# Matching a minibinder to an aromatic surface on Cas2

A protein surface that sets aromatic rings beside carboxylates poses a double problem. The rings offer nonpolar area to bury, while the acids are costly to strip of water unless a polar partner takes its place. The site studied here was such a surface on the CRISPR-associated endoribonuclease Cas2 from a Thermoprotei archaeon, and its partner was a 92-residue helical minibinder.

Target sequence: MRVVVVFDIPVGYDWLRDELRERLKDFGGVFLQRSVYEIECDWSVFEKLLRVVESVLRKGAGRVDFIFPCGKCYSGIRVIGGELD

Starting binder: GSKRLSATLIRLMVDSLFAAAEADDEDNLRQLLDYLRNDVSRDDRGNRREFVRELRRRAPGASAADANRLWDMLFDPGVSPAAILAFLRAIQ

Structure prediction before any mutation:
């Protein structure tokens, strides 16, 4: 399944934000944009990811949102800007 | 399976069930069903109790009986994904 991971880590917690990004990459996270990653995994892998994310957030502050897009919604993502500068 | 689930994971599963029902997303539902049926303890009282609580929080009109029935349907390979989605729409 596809999981889109959106996080908001407060100013002053850059080390925590860096750790969260590294853990998301460890689970095969692909950078979409600032504070947004996607992961293709099953629920067994997602359970492990959730434990790691909870562990990271306990060290400080912030929130993480998980979005489970349907295939049509995911295929419909449109990117504007960035590469067209 | 034998796993006992955290309350947070159960809440995310309940949210994904209703999202699948709204989107008519059988594919995402099937992935959840595979996980539950292979890895999760159906008969663990903590799993069932927490699922019932989270389902009723998300769908306040659902009875405890509806929530318990849905839990059993998720583990029953004789129940189609379409029937599960229809049940979710009916109780929300």
């Amino acid at each position: 399944m596809r999981v889109v991971v959106v996080f908001d880590i407060p100013v002053g917690y850059d080390w925590l934000r860096d750790e969260l990004r590294e853990r998301l990459k460890d689970f095969g996270g692909v950078f979409l944009q600032r504070s947004v990653y996607e992961i293709e995994c099953d629920w067994s892998v997602f359970e492990k990811l959730l434990r790691v994310v909870e562990s990271v957030l306990r060290k400080g502050a912030g929130r993480v949102d998980f979005i489970f897009p349907c295939g049509k919604c995911y295929s419909g993502i449109r990117v504007i800007g960035g590469e067209l500068d | 399976g034998s796993k006992r689930l955290s309350a947070t994971l159960i809440r995310l599963m309940v949210d994904s069930l209703f999202a699948a029902a709204e989107a008519d997303d059988e594919d995402n539902l099937r992935q959840l069903l595979d996980y539950l049926r292979n890895d999760v303890s159906r008969d663990d009282r903590g799993n069932r109790r927490e699922f019932v609580r989270e389902l009723r929080r998300r769908a306040p009109g659902a009875s405890a009986a509806d929530a318990n029935r849905l839990w059993d349907m998720l583990f029953d390979p004789g129940v189609s994904p379409a029937a599960i989605l229809a049940f979710l729409r009916a109780i929300q």

All structures and effects on binding described here came from prediction, and none from experiment.

A target helix supplied Trp43, Ser44, Phe46, Glu47, Leu50 and Glu54, with Met1 on a strand and Phe68, Pro69 and Cys70 in a loop completing the site. The binder approached mainly with its first two helices. Each step made substitutions in the parent sequence, the best binder at that point, and was compared with it.

## Step 1: Leu9→His

Leu9→His scored far below the parent sequence. The leucine, on the binder's first helix, had nestled among the target's Trp43, Phe46, Glu47 and Leu50, whereas the variant could not be placed reliably. A flat, polar imidazole was probably a poor match for this largely nonpolar hollow.

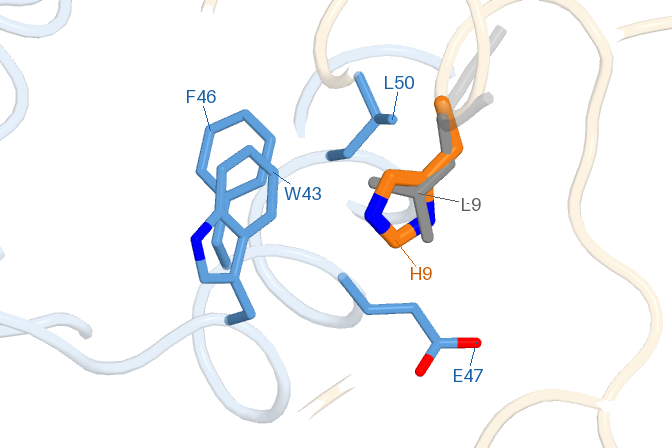
Leu9→His beside target Trp43, Phe46, Glu47 and Leu50, with the old side chain gray, the new one orange and target residues blue. Dashes in these pictures mark polar contacts in a single prediction; a bond that most other predictions lack is treated as absent in the text.

## Step 2: Met13→Arg

With Met13→Arg, computed binding went down sharply. The methionine, a helical turn beyond binder Leu9, had rested against target Trp43, and the variant had no dependable binding geometry. Arginine can stack on tryptophan, but here its bulk or the cost of burying its charge may have prevailed.

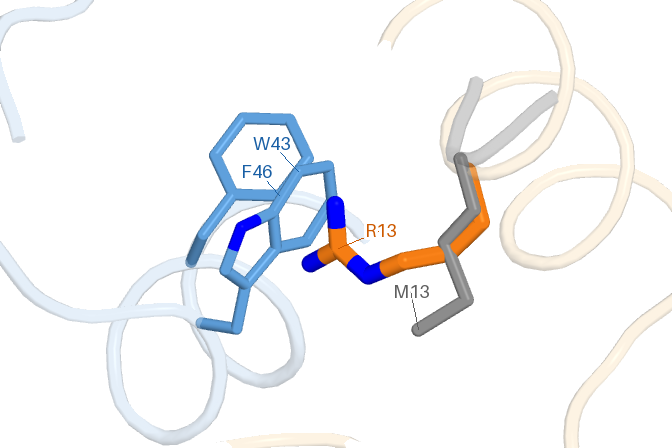
Met13→Arg, overlaid on the earlier design's pose, with target Trp43 and Phe46.

## Step 3: Met13→Arg + Leu32→Gln

Met13→Arg + Leu32→Gln was predicted to destabilize the complex severely. Both original side chains had touched target Trp43, one from each binder helix, and again no trustworthy arrangement emerged. Since the arginine alone had done as much damage, the glutamine could not be judged.

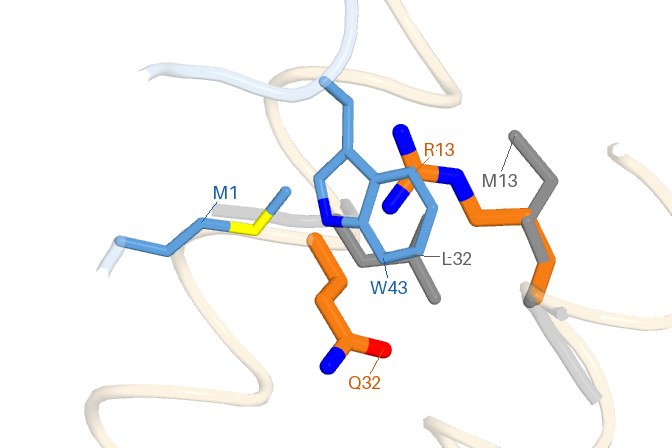
Met13→Arg + Leu32→Gln, overlaid on the earlier design's pose, with target Met1 and Trp43.

## Step 4: Lys3→Val + Thr8→Glu

The pair Lys3→Val + Thr8→Glu was predicted to be harmful. Binder Lys3, in the opening loop, had formed a salt bridge with target Glu47, while valine made no lasting contact. Binder Thr8 had touched target Leu50 and hydrogen-bonded to Glu54; glutamate instead brought a negative charge close to that acid. Binder Ser16 also lost touch with target Phe68. The lost attraction and the new repulsion were both plausible causes.

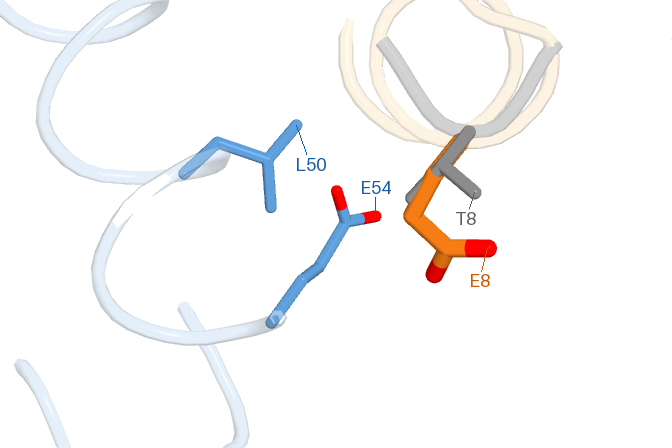
Thr8→Glu near target Leu50 and Glu54.

## Step 5: Thr8→Arg + Asn28→Met + Leu32→Ala

Thr8→Arg + Asn28→Met + Leu32→Ala scored about level with the parent sequence, which was retained. The arginine kept contact with target Leu50 and formed a salt bridge with Glu54. On the second helix, methionine exchanged the asparagine's hydrogen bond to the target Pro69 backbone for packing against Phe68 and Cys70, while alanine only grazed the Trp43 ring that leucine had covered. Gains and losses may have cancelled.

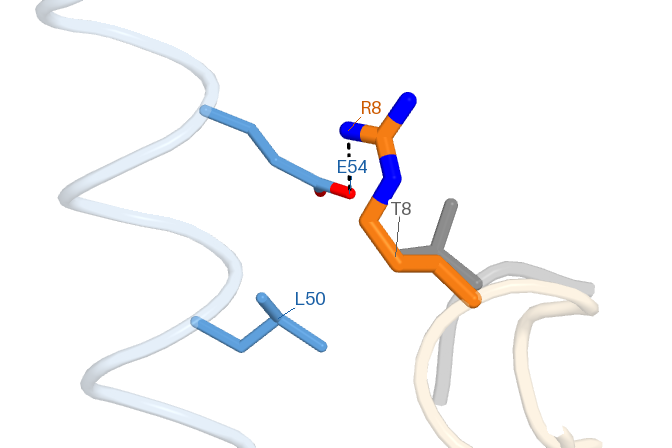
Thr8→Arg near target Leu50 and Glu54.

## Step 6: Leu12→Tyr

Computed binding went down with Leu12→Tyr. The tyrosine preserved the leucine's contacts with target Phe46, Leu50 and Phe66 and reached Phe68 as well. However, binder Thr8 no longer packed against target Glu54, nor binder Ser16 against Phe68. The larger ring may have wedged its neighbors away, gaining contact at their expense.

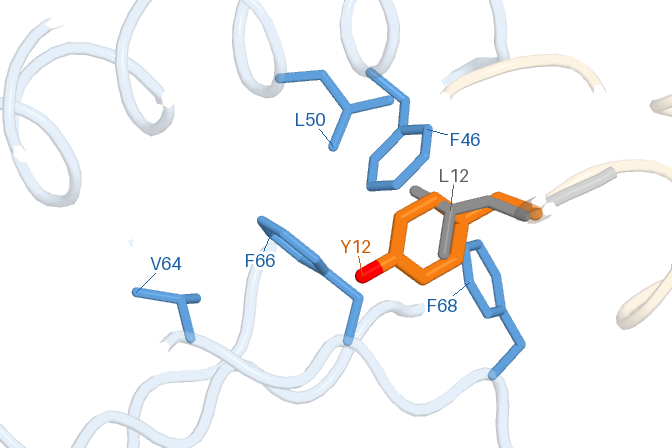
Leu12→Tyr among target Phe46, Leu50, Val64, Phe66 and Phe68.

## Step 7: Ser16→Phe

Ser16→Phe was predicted to stabilize the complex, and the variant became the parent sequence. The small, polar serine on the first helix had faced target Trp43 and Phe68. Phenylalanine met both rings and extended to target Met1, probably burying nonpolar surface that serine had left poorly covered.

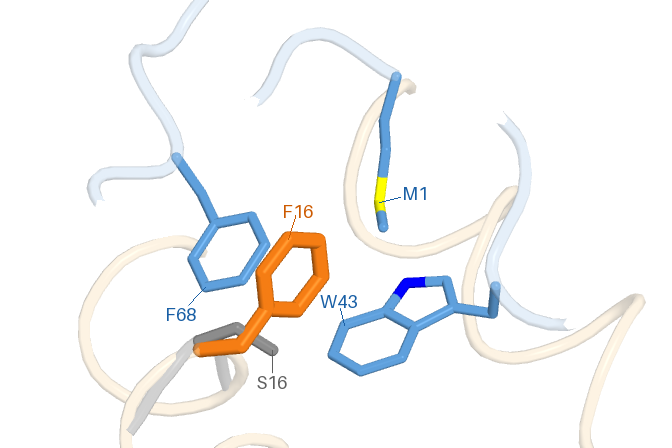
Ser16→Phe with target Met1, Trp43 and Phe68.

## Step 8: Tyr35→Leu

Tyr35→Leu was predicted to be very harmful. From the binder's second helix, the tyrosine had lain against target Trp43 and Ser44 and hydrogen-bonded to Glu47. With leucine, the binder's position became uncertain. Ring and hydroxyl had been removed together, so either might have been the important part.

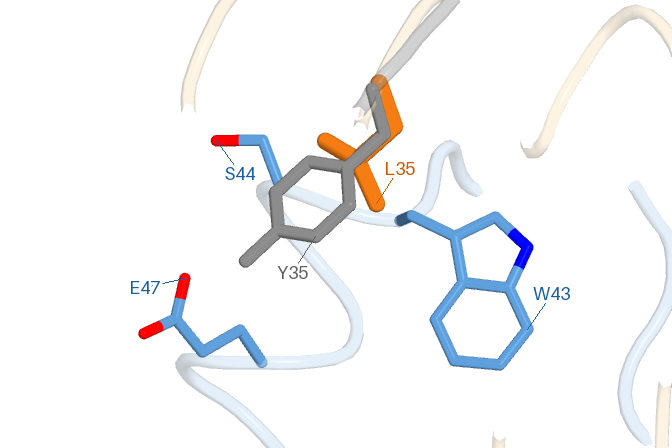
Tyr35→Leu, overlaid on the earlier design's pose, with target Trp43, Ser44 and Glu47.

## Step 9: Leu9→Lys + Asp39→Arg

Leu9→Lys + Asp39→Arg scored far below the parent sequence. The lysine formed a salt bridge with target Glu47 and touched Leu50, but gave up the leucine's contacts with Trp43 and Phe46. Aspartate, on the second helix, had only brushed target Ser44, and arginine found no stable partner. The binder settled differently, breaking the links from its Lys3 to target Glu47 and from its Thr8 to Glu54. As with histidine, a polar group at position 9 was the likely problem, although it was not isolated here.

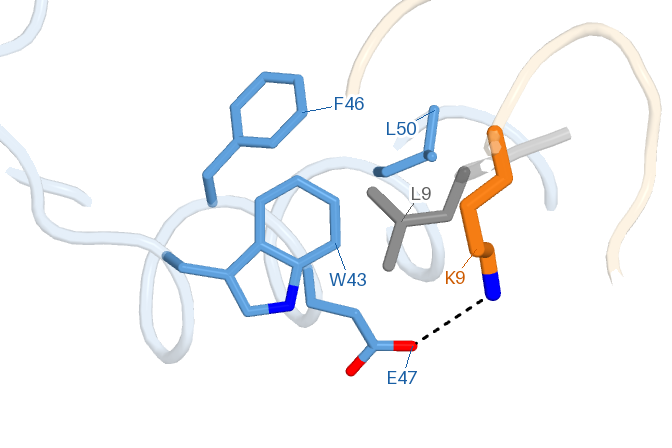
Leu9→Lys with target Trp43, Phe46, Glu47 and Leu50.

## Step 10: Ala23→Gly + Tyr35→Phe

Ala23→Gly + Tyr35→Phe was predicted to be harmless but no improvement, and was not kept. Glycine, late in the first helix, nearly lost the alanine's contact with target Cys70. Phenylalanine lacked the hydrogen bond to target Glu47 but still lay against Trp43 and Ser44. Set beside step 8, this suggested that the ring mattered more than the hydroxyl.

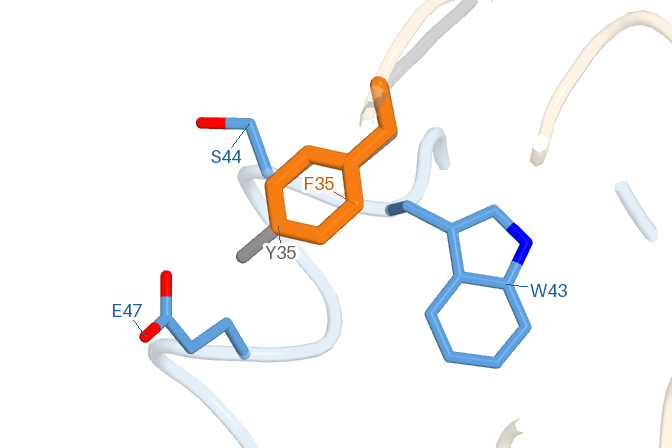
Tyr35→Phe with target Trp43, Ser44 and Glu47.

## Step 11: Thr8→Ser + Leu12→Gln

Computed binding hardly moved with Thr8→Ser + Leu12→Gln, and the parent sequence stayed. Serine preserved the hydrogen bond to target Glu54, and glutamine remained against Phe46, though both lost contact with Leu50. Binder position 12 thus appeared more tolerant of polarity than position 9.

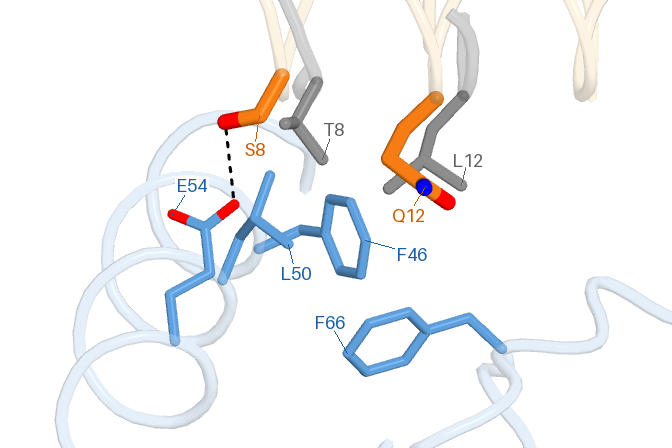
Thr8→Ser + Leu12→Gln near target Phe46, Leu50, Glu54 and Phe66.

## Step 12: Met13→Gln + Asn68→Gln

Met13→Gln + Asn68→Gln scored above the parent sequence, and both substitutions were carried forward. Binder Gln13 rested against target Trp43 as methionine had, and binder Lys3 added packing against target Glu47. Binder position 68, on the fourth helix, had no persistent target contact before or after. These contacts did not clearly explain the gain or assign it to either substitution. They did show that a neutral amide could sit where arginine had been poorly tolerated.

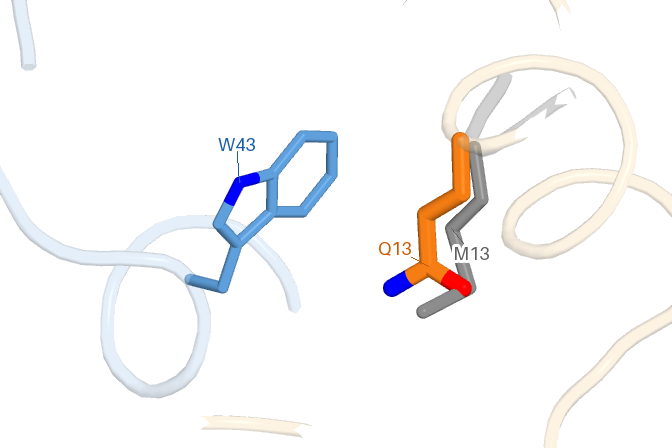
Met13→Gln against target Trp43.

## Step 13: Ala23→Glu + Tyr35→Leu

Ala23→Glu + Tyr35→Leu was predicted to destabilize the complex greatly. Glutamate traded the contact with target Cys70 for a hydrogen bond to the Gly71 backbone. Leucine touched target Ser44 and Glu47 but no longer Trp43, and the binder moved, losing the salt bridge from its Lys3. The result echoed step 8 and again pointed to the missing ring, though the glutamate may have contributed.

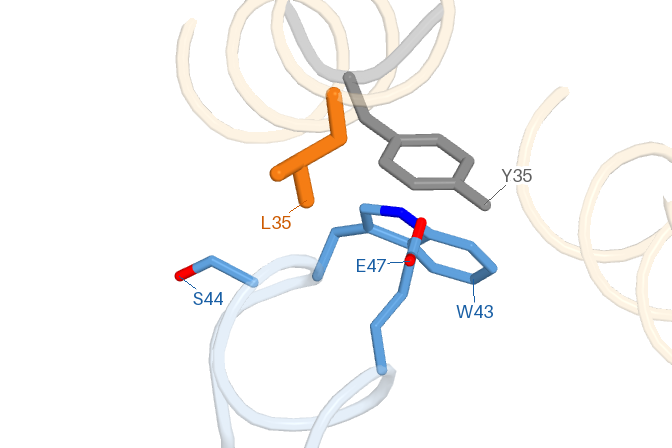
Tyr35→Leu, with the old binder overlaid on the new pose, near target Trp43, Ser44 and Glu47.

## Step 14: Leu9→Met + Gln13→Met

With Leu9→Met + Gln13→Met, computed binding went down. Binder Met9 touched the same target residues as leucine, and Met13 still met Trp43, so the contacts offered no explanation. Flexible methionine may have fitted position 9 less snugly, or the reversal at position 13 may have undone an earlier benefit.

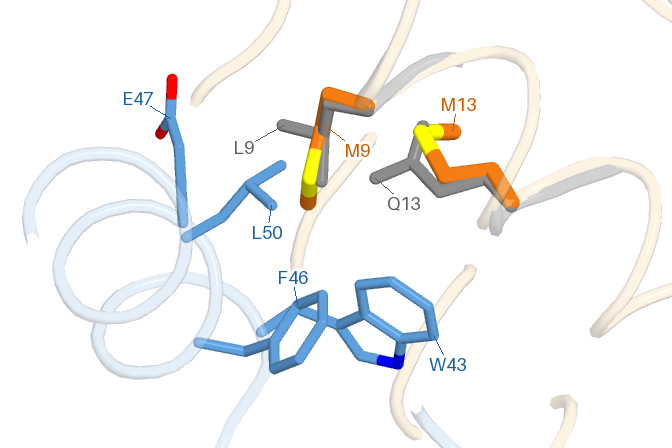
Leu9→Met + Gln13→Met with target Trp43, Phe46, Glu47 and Leu50.

## Step 15: Ala23→Val

Ala23→Val scored much the same as the parent sequence and was not adopted. Valine touched target Cys70 just as alanine had, while binder Gln31 lost its hydrogen bond to the target Met1 backbone. Extra nonpolar bulk at this edge of the site apparently added little.

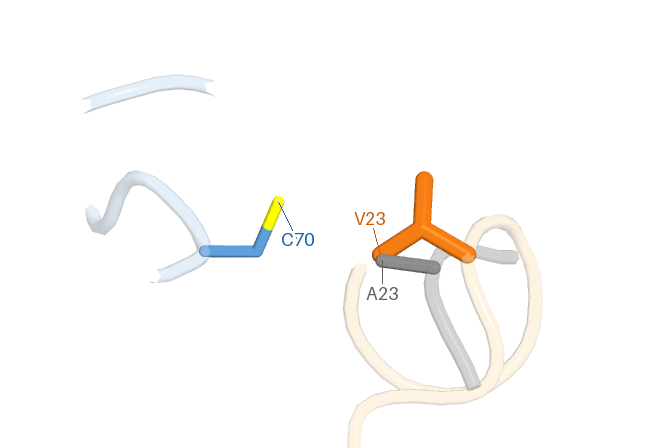
Ala23→Val beside target Cys70.

## Step 16: Leu12→Val + Ala23→Val + Asn47→Asp

Leu12→Val + Ala23→Val + Asn47→Asp was predicted to be helpful, and all three were kept. Binder Val12 retained contact with target Phe46, left Leu50 and met Trp43 and Phe68. Binder Val23 stayed against target Cys70, and binder position 47, on the third helix, made no lasting target contact in either form. Binder Lys3 gained a hydrogen bond to target Ser44, and binder Thr8 packed against Glu54.

Because Ala23→Val alone had been neutral, the gain probably involved the other substitutions. A closer fit of the compact Val12 among the rings was plausible, but an indirect effect of binder Asp47 could not be excluded.

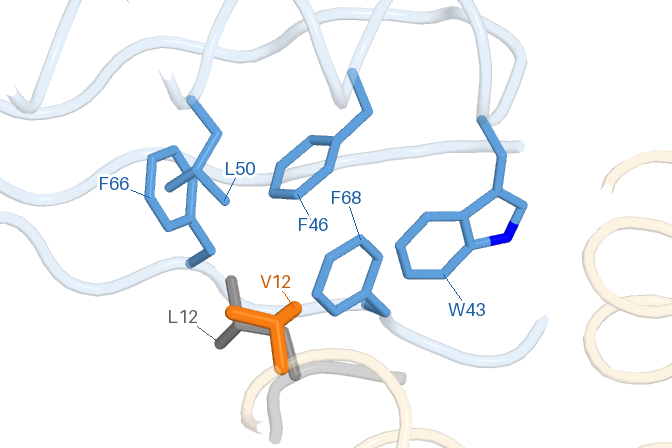
Leu12→Val among target Trp43, Phe46, Leu50, Phe66 and Phe68.

## What the site asked of a binder

The variant from step 16 was the best overall, scoring far above the starting binder with a confidently predicted interface. It carried Leu12→Val, Met13→Gln, Ser16→Phe, Ala23→Val, Asn47→Asp and Asn68→Gln.

Final binder: GSKRLSATLIRVQVDFLFAAAEVDDEDNLRQLLDYLRNDVSRDDRGDRREFVRELRRRAPGASAADAQRLWDMLFDPGVSPAAILAFLRAIQ

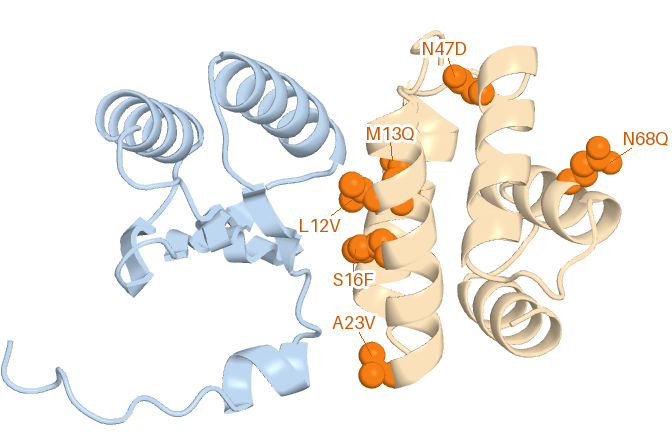
The final complex, with the target pale blue, the binder pale orange and side chains that differ from the start as orange spheres.

The predictions favored a binder that enclosed target Trp43, as binder residues 9, 12, 13, 16, 32 and 35 did in the final model. The clearest preferences were leucine at position 9 and aromatic rings at 16 and 35, with the hydroxyl at 35 apparently optional. Compact valine at 12 and neutral glutamine at 13 were favored too, although only in combination with other substitutions.

Around this core, the predictions favored complementing the target's acids, with binder Lys3 toward Glu47 and a hydroxyl or positive group at binder position 8 toward Glu54. Binder position 23 accepted glycine, alanine or valine. The choices to avoid, on the same computed evidence, were polar side chains at 9, tyrosine at 12, arginine at 13, leucine at 35, and an acid at 8 together with the loss of Lys3.